Mutating a nanobody against a PemK/MazF family toxin

A positively charged lysine stands on a loop at the binding site of this target, a type II toxin-antitoxin system PemK/MazF family toxin from Campylobacter helveticus. Nearby strands offer both hydrophobic and polar side chains. The binder is a nanobody, and all structures and binding outcomes here are computed, not measured.

Target sequence: MMVLSNEICKGDIYLIQFDPTIGDEIAKTRPAVILDNNYSNLELRIVVPITSWQDKFETWDWMLKLNANTLNGLAKDSAINCYQIKSISLERFVKKIGVVNPHTLKMINLIITSILLILFRS

Starting nanobody: QVQLQESGGGLVQAGGSLRLSCAASGQTSSIYSMGWFRQAPGKEREFVALIDLDDGATYYADSVQGRFTISRDNAETTVYLQMNSLKPEDTAVYYCAAEARNARNSGSLFSYWGQGTQVTVSS

The two are predicted to dock like this:
Amino acid sequence: MMVLSNEICKGDIYLIQFDPTIGDEIAKTRPAVILDNNYSNLELRIVVPITSWQDKFETWDWMLKLNANTLNGLAKDSAINCYQIKSISLERFVKKIGVVNPHTLKMINLIITSILLILFRS
Amino acid sequence: QVQLQESGGGLVQAGGSLRLSCAASGQTSSIYSMGWFRQAPGKEREFVALIDLDDGATYYADSVQGRFTISRDNAETTVYLQMNSLKPEDTAVYYCAAEARNARNSGSLFSYWGQGTQVTVSS
């Protein structure tokens, strides 16, 4: 049931198993956005997980709203949790469910960069 | 500890329907997703369907999309797979699987697995 490495592209959304986890790590099998094109040549991919949208996320800087549509294959409006970025094994991949558009990828990158480079608040 | 028991498999003519059931017992309050996988002889086990028990989201393999429907019984921890428009290539052993909070996954995608139920679709 292994997803082949050459099938996985940056911007894809895959159903991915995140368990086992500890503490506040995002858990269970859920969609995630793939952020890299096999950069390391290891059987790993960098991803950000997706969860169902909640109104409280409106004020959470690391949450990016993603409305369901036919391209992304999501059943309901969702949030991309950019804080829960992680590198995961290809063995965790279950199935491709869709893609995000290039603008969404750009927004994800901007949010992650902001989290990592917060040095000044003016 | 969770135990999963599948039922509803059998022999059916192409174009027919079957409904599989998977009943969970034990520490079922810890389960947050349940799903179906299948394995045909000489092939690797493949994903069929999954339901997230927290928010109700469902996911399907491309080969079964539009023909199979996963659902749950809210009163009990039981999931169903309604399989319509069955084809000979759907012939396989169907396994129920579950994910649970704080379960250990020893080299497996899912923490708990049933023993499987045979589905045979004749032409």
């Amino acid at each position: 049931m292994m997803v082949l490495s050459n099938e996985i592209c940056k911007g894809d959304i895959y159903l991915i198993q995140f368990d086992p986890t500890i503490g506040d790590e995002i858990a269970k099998t859920r969609p995630a956005v793939i952020l890299d094109n096999n950069y390391s040549n290891l059987e790993l991919r960098i991803v950000v997980p997706i969860t169902s949208w909640q109104d409280k996320f409106e004020t959470w800087d690391w949450m990016l709203k993603l409305n369901a549509n036919t391209l992304n294959g999501l059943a309901k409006d969702s949030a991309i949790n950019c804080y829960q970025i992680k590198s995961i094994s290809l063995e965790r991949f279950v199935k491709k469910i869709g893609v995000v558009n290039p603008h969404t990828l750009k927004m994800i990158n901007l949010i992650i960069t902001s989290i990592l480079l917060i040095l000044f608040r003016s | 500890q969770v135990q999963l028991q599948e039922s509803g498999g059998g022999l059916v003519q192409a174009g027919g329907s079957l409904r599989l059931s998977c009943a969970a017992s034990g520490q079922t309050s810890s389960i947050y997703s349940m799903g179906w996988f299948r394995q045909a002889p000489g092939k690797e086990r493949e994903f069929v369907a999954l339901i997230d028990l927290d928010d109700g989201a469902t996911y399907y393999a491309d080969s079964v999309q539009g023909r199979f429907t996963i659902s749950r019984d809210n009163a009990e921890t039981t999931v169903y797979l309604q399989m319509n428009s069955l084809k000979p290539e759907d012939t396989a052993v169907y396994y129920c699987a579950a994910e649970a909070r704080n379960a250990r996954n020893s080299g497996s995608l899912f923490s708990y697995w049933g023993q499987g139920t045979q589905v045979t679709v004749s032409s």

Numbering runs sequentially along each chain and follows no antibody scheme. Each candidate carries a nanobody mutation and is compared with the working design, the best so far, which is initially the starting sequence.

Problem. Nanobody Asp52, in CDR2, lies against target Lys28 and forms a salt bridge with it. By your best estimate, does aspartate 52 to asparagine strengthen, weaken or preserve binding?

Solution. It weakens binding greatly, by this estimate, and the candidate has no reliable pose. Asparagine keeps the size but drops the charge, suggesting that the pairing with Lys28 matters here.

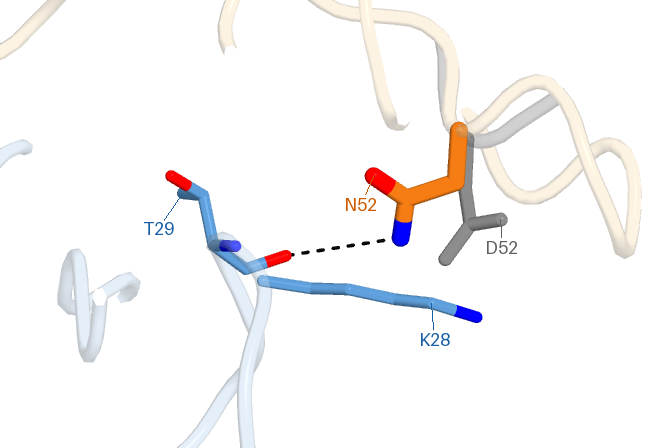
Aspartate 52 to asparagine near target Lys28 and Thr29, with the old side chain gray, the new one orange and target residues blue. Each close-up shows one of several predicted models, with close polar atoms joined by dashes; the discussion ignores those that don't recur across predictions.

Problem. Phe110, in CDR3, only grazes target Gln17 and Thr29. What would you expect phenylalanine 110 to threonine to do to binding, if anything?

Solution. Probably weaken it severely. No dependable pose emerges. Such light contacts do not explain the loss; the ring may support the shape of CDR3.

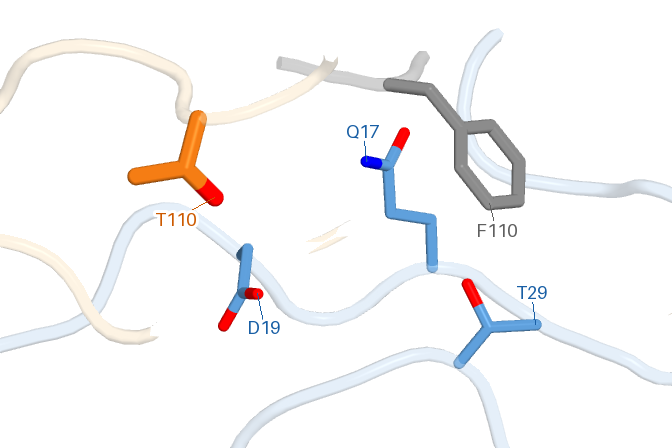
Phenylalanine 110 to threonine, overlaid on the earlier pose, with target Gln17, Asp19 and Thr29.

Problem. Glu99, in CDR3, rests on target Lys28 and Thr29, hydrogen bonds with Thr29, including its backbone, and sits near the like-charged Asp19. Report the expected binding outcome of glutamate 99 to tyrosine.

Solution. Likely much impaired relative to the working design. The model cannot place this candidate with confidence. Removing a possible repulsion apparently does not make up for losing glutamate's polar contacts and fit.

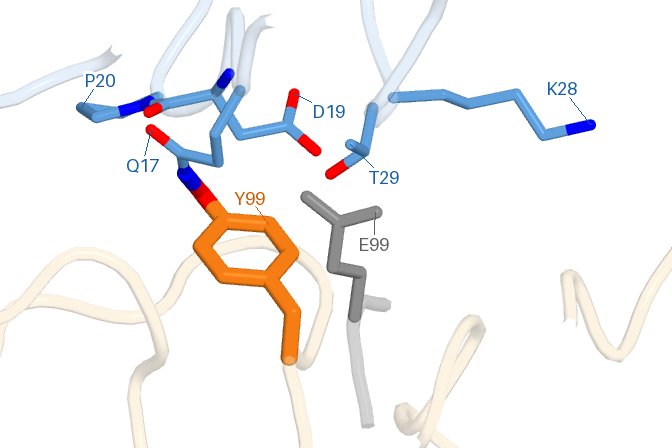
Glutamate 99 to tyrosine, with target Gln17, Asp19, Pro20, Lys28 and Thr29.

Problem. Tyr59, in CDR2, covers target Leu15, Pro31 and Ile97. Can you tell whether tyrosine 59 to lysine improves affinity?

Solution. No, predicted affinity drops sharply, and the pose is uncertain. A flexible, charged chain is probably a poor substitute for a broad ring on this hydrophobic patch.

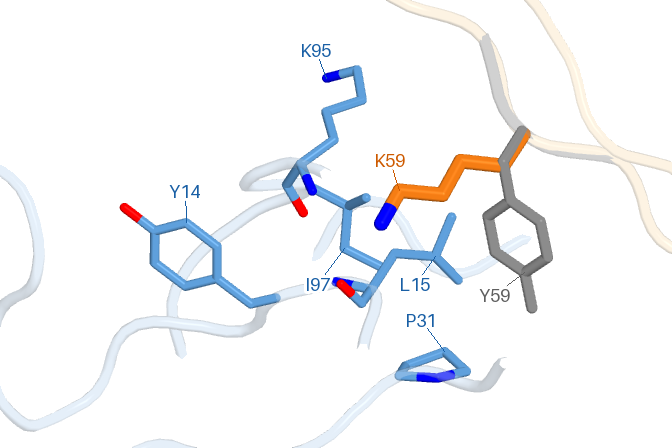
Tyrosine 59 to lysine, overlaid on the earlier pose, with target Tyr14, Leu15, Pro31, Lys95 and Ile97.

Problem. Tyr32, in CDR1, hydrogen bonds to target Asp19 and leans on Asp19, Ala27 and Lys28. Would you estimate that tyrosine 32 to glutamate strengthens, weakens or preserves binding?

Solution. It weakens binding, by this estimate. Glu32 still touches Lys28 but loses the other contacts and brings negative charge close to Asp19. That probably outweighs the new packing of nanobody Glu99 on target Gln17 and nanobody Leu109 on target Val94.

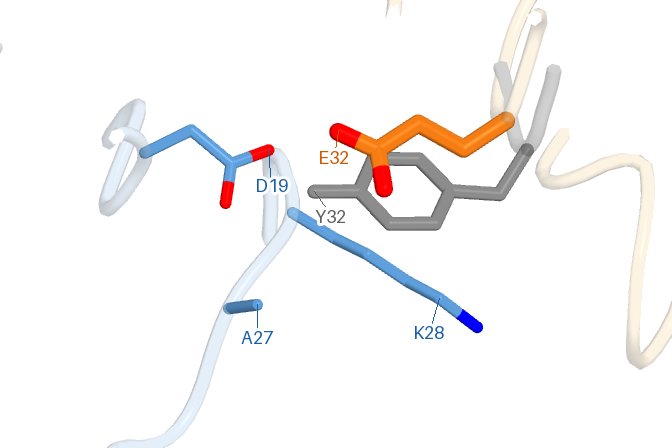
Tyrosine 32 to glutamate, with target Asp19, Ala27 and Lys28.

Problem. Leu50, in CDR2, sits against target Thr29. What do you expect leucine 50 to phenylalanine to do to binding strength?

Solution. Probably strengthen it, and this becomes the working design. Phe50 keeps Thr29 and reaches target Leu15, plausibly filling hydrophobic space better. Neighbors shift too: nanobody Tyr32, Tyr59 and Leu109 gain contacts with target Gln17, Ala75 and Val94, respectively. Nanobody Phe47 leaves Leu15, while Glu99 loses its packing on Lys28 and its bond to the Thr29 backbone.

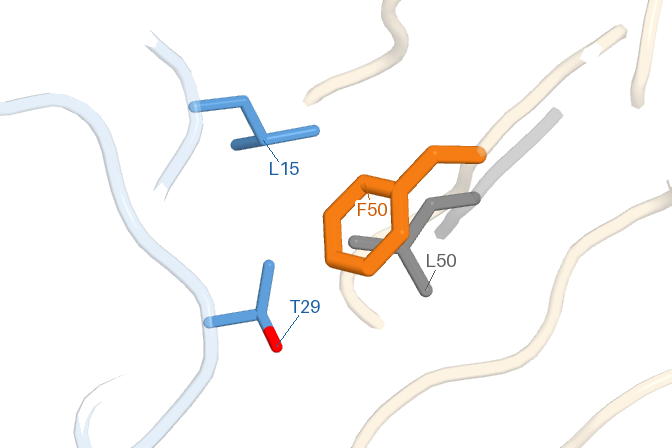
Leucine 50 to phenylalanine, with target Leu15 and Thr29.

Problem. Ser108, in CDR3, has no lasting contact with the target. Give the expected binding outcome of serine 108 to lysine.

Solution. Likely improved, so Lys108 joins Phe50 in the working design. Lys108 and nanobody Phe110 form backbone hydrogen bonds with target Gln17, while Tyr32 and Leu109 lose their bonds to it and Leu109 packs against it instead. No salt bridge appears, so the benefit may come from a resettled loop.

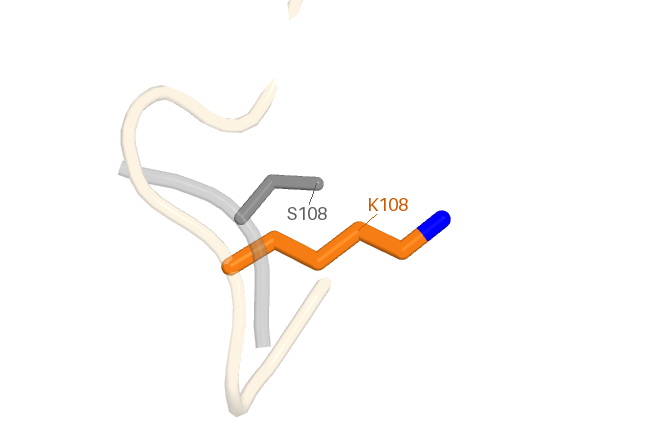
Serine 108 to lysine, with no target residue near enough to draw.

Problem. Arg104, also in CDR3, makes no consistent target contact. Would arginine 104 to lysine improve affinity?

Solution. No, predicted affinity is about steady, and Arg104 stays. Lysine likewise finds no regular partner, as might be expected when one positive side chain replaces another away from the target.

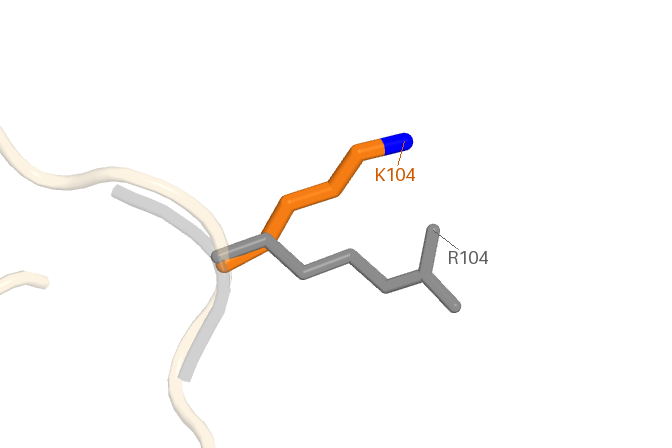
Arginine 104 to lysine, with no target residue within drawing range.

Problem. Nanobody Tyr59 now spans target Leu15, Pro31, Leu74, Ala75 and Ile97. What is your best estimate for tyrosine 59 to leucine: stronger, weaker or preserved binding?

Solution. Much weaker, by this estimate. Leu59 touches target Leu15, Lys95 and Ile97 but misses Pro31, Leu74 and Ala75. Hydrophobicity alone seems insufficient without the ring's breadth.

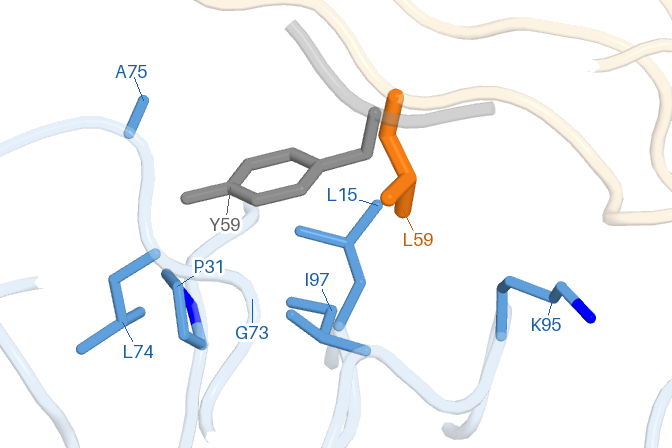
Tyrosine 59 to leucine, with target Leu15, Pro31, Gly73, Leu74, Ala75, Lys95 and Ile97.

Problem. Asp55, in CDR2, hydrogen bonds to target Ser52 and rests against Lys76. What would you expect of binding after aspartate 55 to tyrosine?

Solution. It probably weakens. Tyr55 keeps Lys76 but loses the Ser52 bond, and nanobody Tyr59 slips off target Pro31 and Ala75. The bulky ring may disturb the loop's fit, despite new hydrogen bonds from nanobody Tyr60's backbone to target Lys95 and from Glu99 to target Gln17.

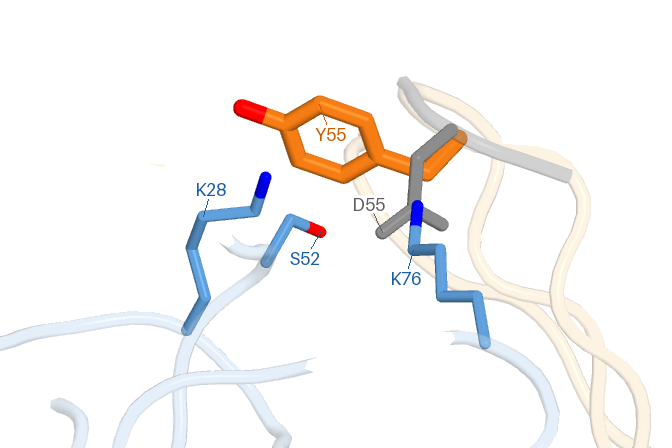
Aspartate 55 to tyrosine, with target Lys28, Ser52 and Lys76.

Problem. In the working design, nanobody Glu99's only notable relation to the target is its closeness to the like-charged Asp19. Report the expected binding outcome of glutamate 99 to leucine.

Solution. Likely far poorer, with no trustworthy pose. The current contacts do not account for this. Since tyrosine also fares badly, glutamate may be needed for its polarity or for organizing the nanobody's loops.

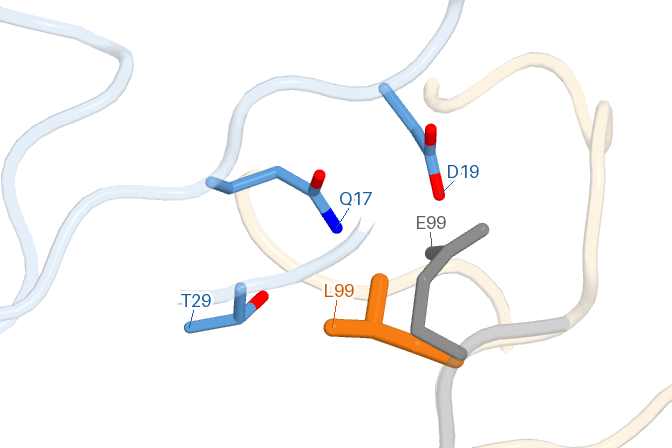
Glutamate 99 to leucine, with target Gln17, Asp19 and Thr29.

Problem. Nanobody Asp55 has its bond to target Ser52 and its contact with Lys76. Could you say whether aspartate 55 to glutamine improves affinity?

Solution. No, predicted affinity holds roughly level, and Asp55 is retained. Gln55 hydrogen bonds to both Ser52 and Lys76, while nanobody Tyr32 stops packing on target Asp19. Set beside the tyrosine result, this suggests that the Ser52 bond matters more than negative charge.

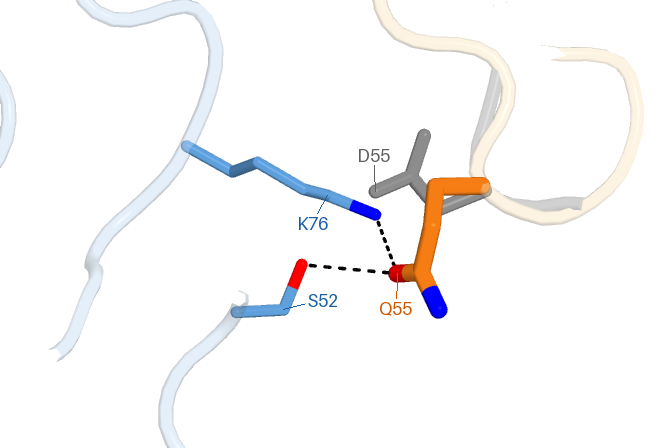
Aspartate 55 to glutamine, with target Ser52 and Lys76.

Problem. Asp54, in CDR2, forms a salt bridge with target Lys28. Estimate whether aspartate 54 to leucine strengthens, weakens or preserves binding.

Solution. It roughly preserves binding, by this estimate, and is not adopted. Leu54 lies against Lys28, and nanobody Tyr32 loses its contacts with target Asp19. Packing on the lysine may compensate for the lost bridge, so charge seems less critical here than at position 52.

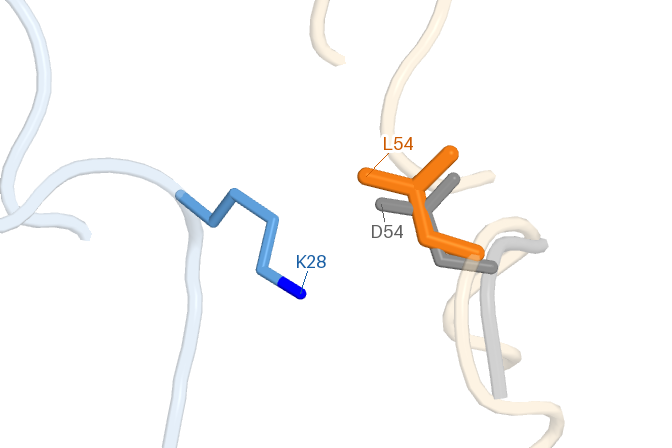
Aspartate 54 to leucine, with target Lys28.

Problem. Leu109, in CDR3, nestles against target Gln17, Arg92 and Val94. What, if anything, should leucine 109 to asparagine do to binding?

Solution. Probably weaken it. Asn109 merely brushes Gln17. Nanobody Phe110 loses its backbone bond to Gln17 and Tyr32 its packing on target Asp19, though Glu99 gains a bond to Gln17. Leucine's nonpolar surface presumably helps seat this loop.

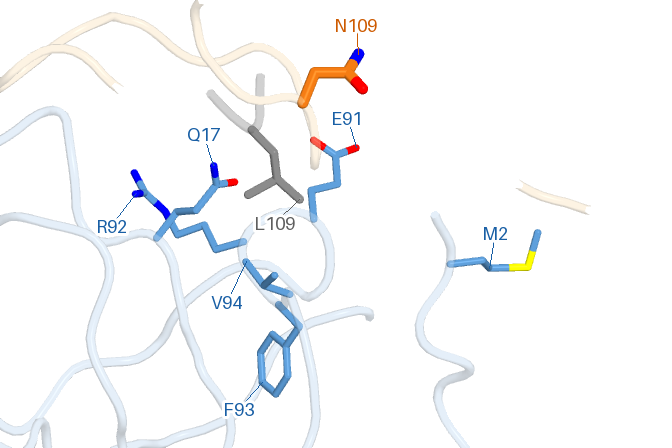
Leucine 109 to asparagine, with target Met2, Gln17, Glu91, Arg92, Phe93 and Val94.

Problem. Nanobody Asp54 is still salt-bridged to target Lys28. State the expected binding outcome of aspartate 54 to glutamate.

Solution. Likely improved, and Glu54 enters the working design. The bridge persists, while nanobody Tyr32 ceases to pack on target Asp19. The contacts show no clear cause for the gain; the longer chain may meet the lysine with less strain.

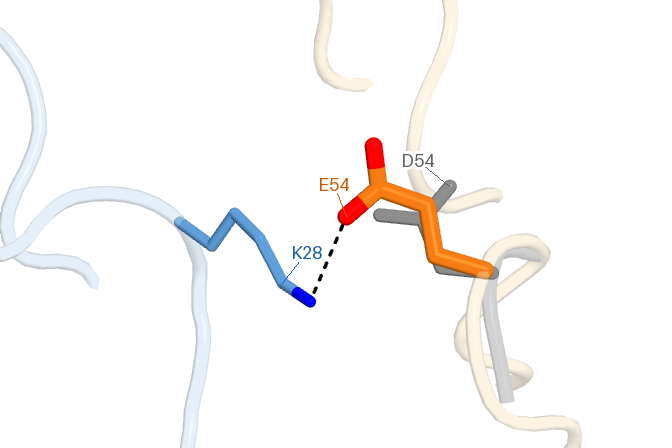
Aspartate 54 to glutamate, with target Lys28.

Problem. Nanobody Tyr59 covers target Leu15, Pro31, Leu74, Ala75 and Ile97 and now hydrogen bonds to the Ala75 backbone. Does tyrosine 59 to arginine improve affinity?

Solution. No, predicted affinity falls steeply. Arg59 bonds to the backbone of target Gly73 but packs only on Ile97. Nanobody Tyr60 and Glu99 gain contacts, yet Phe47 loses its renewed contact with target Leu15, and Asp55 its bonds to target Ser52 and Lys76. Like lysine and leucine, arginine seems unable to match the ring's coverage.

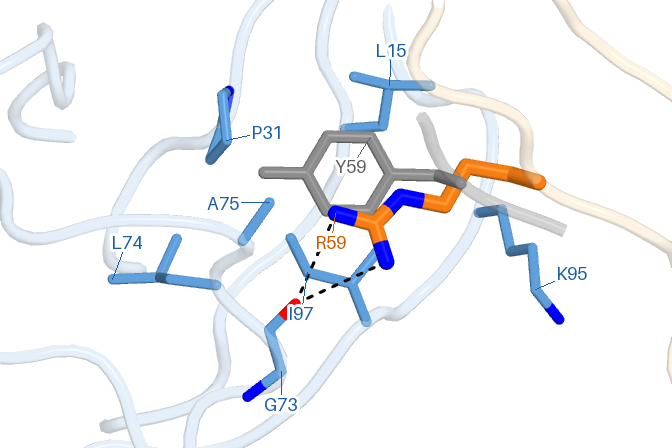
Tyrosine 59 to arginine, with target Leu15, Pro31, Gly73, Leu74, Ala75, Lys95 and Ile97.

Problem. Ser106, in CDR3, has no stable contact with the target. By your estimate, does serine 106 to threonine strengthen, weaken or preserve binding?

Solution. It more or less preserves binding, by this estimate, and Ser106 remains. Threonine makes no lasting contact either, so its extra methyl group probably has little to act on.

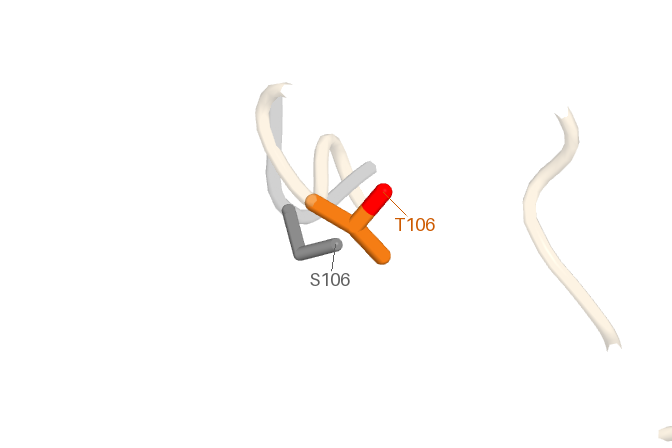
Serine 106 to threonine, with no target residue close enough to show.

The best design overall combines leucine 50 to phenylalanine, serine 108 to lysine and aspartate 54 to glutamate. It is predicted to bind far better than the starting nanobody, and its interface is modelled with confidence.

Final nanobody: QVQLQESGGGLVQAGGSLRLSCAASGQTSSIYSMGWFRQAPGKEREFVAFIDLEDGATYYADSVQGRFTISRDNAETTVYLQMNSLKPEDTAVYYCAAEARNARNSGKLFSYWGQGTQVTVSS

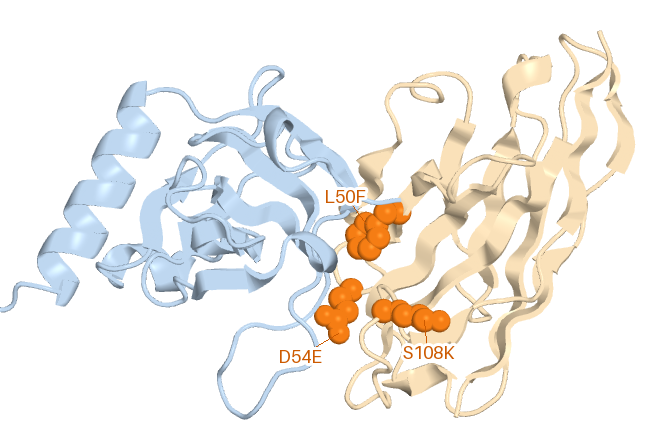
The final complex, with the target pale blue, the nanobody pale orange and the side chains that differ from the start as orange spheres.

The predictions favor a binder that meets target Lys28 with acidic side chains, aspartate at 52 and preferably glutamate at the more tolerant 54. They favor aromatic cover for the hydrophobic surface, with Phe50 over target Leu15 and Thr29, and Tyr59 stretching from Leu15 and Pro31 to Leu74, Ala75 and Ile97. Position 55 suits a hydrogen-bonding partner for target Ser52, either aspartate or glutamine.

In CDR3, the predictions favor hydrophobic Leu109 against target Arg92 and Val94, lysine at 108, and keeping Glu99 and Phe110, although contacts explain their importance poorly. Conservative swaps at 104 and 106 make little difference. Framework contacts with target Met1, Leu15, Val94 and Lys95 complete the modelled interface but go untested. The changes to avoid, by these predictions, are neutralizing Asp52, replacing the ring at 59 or 110, putting an acid at 32 beside target Asp19, a bulky ring at 55, a small polar residue at 109, or a hydrophobic one at 99.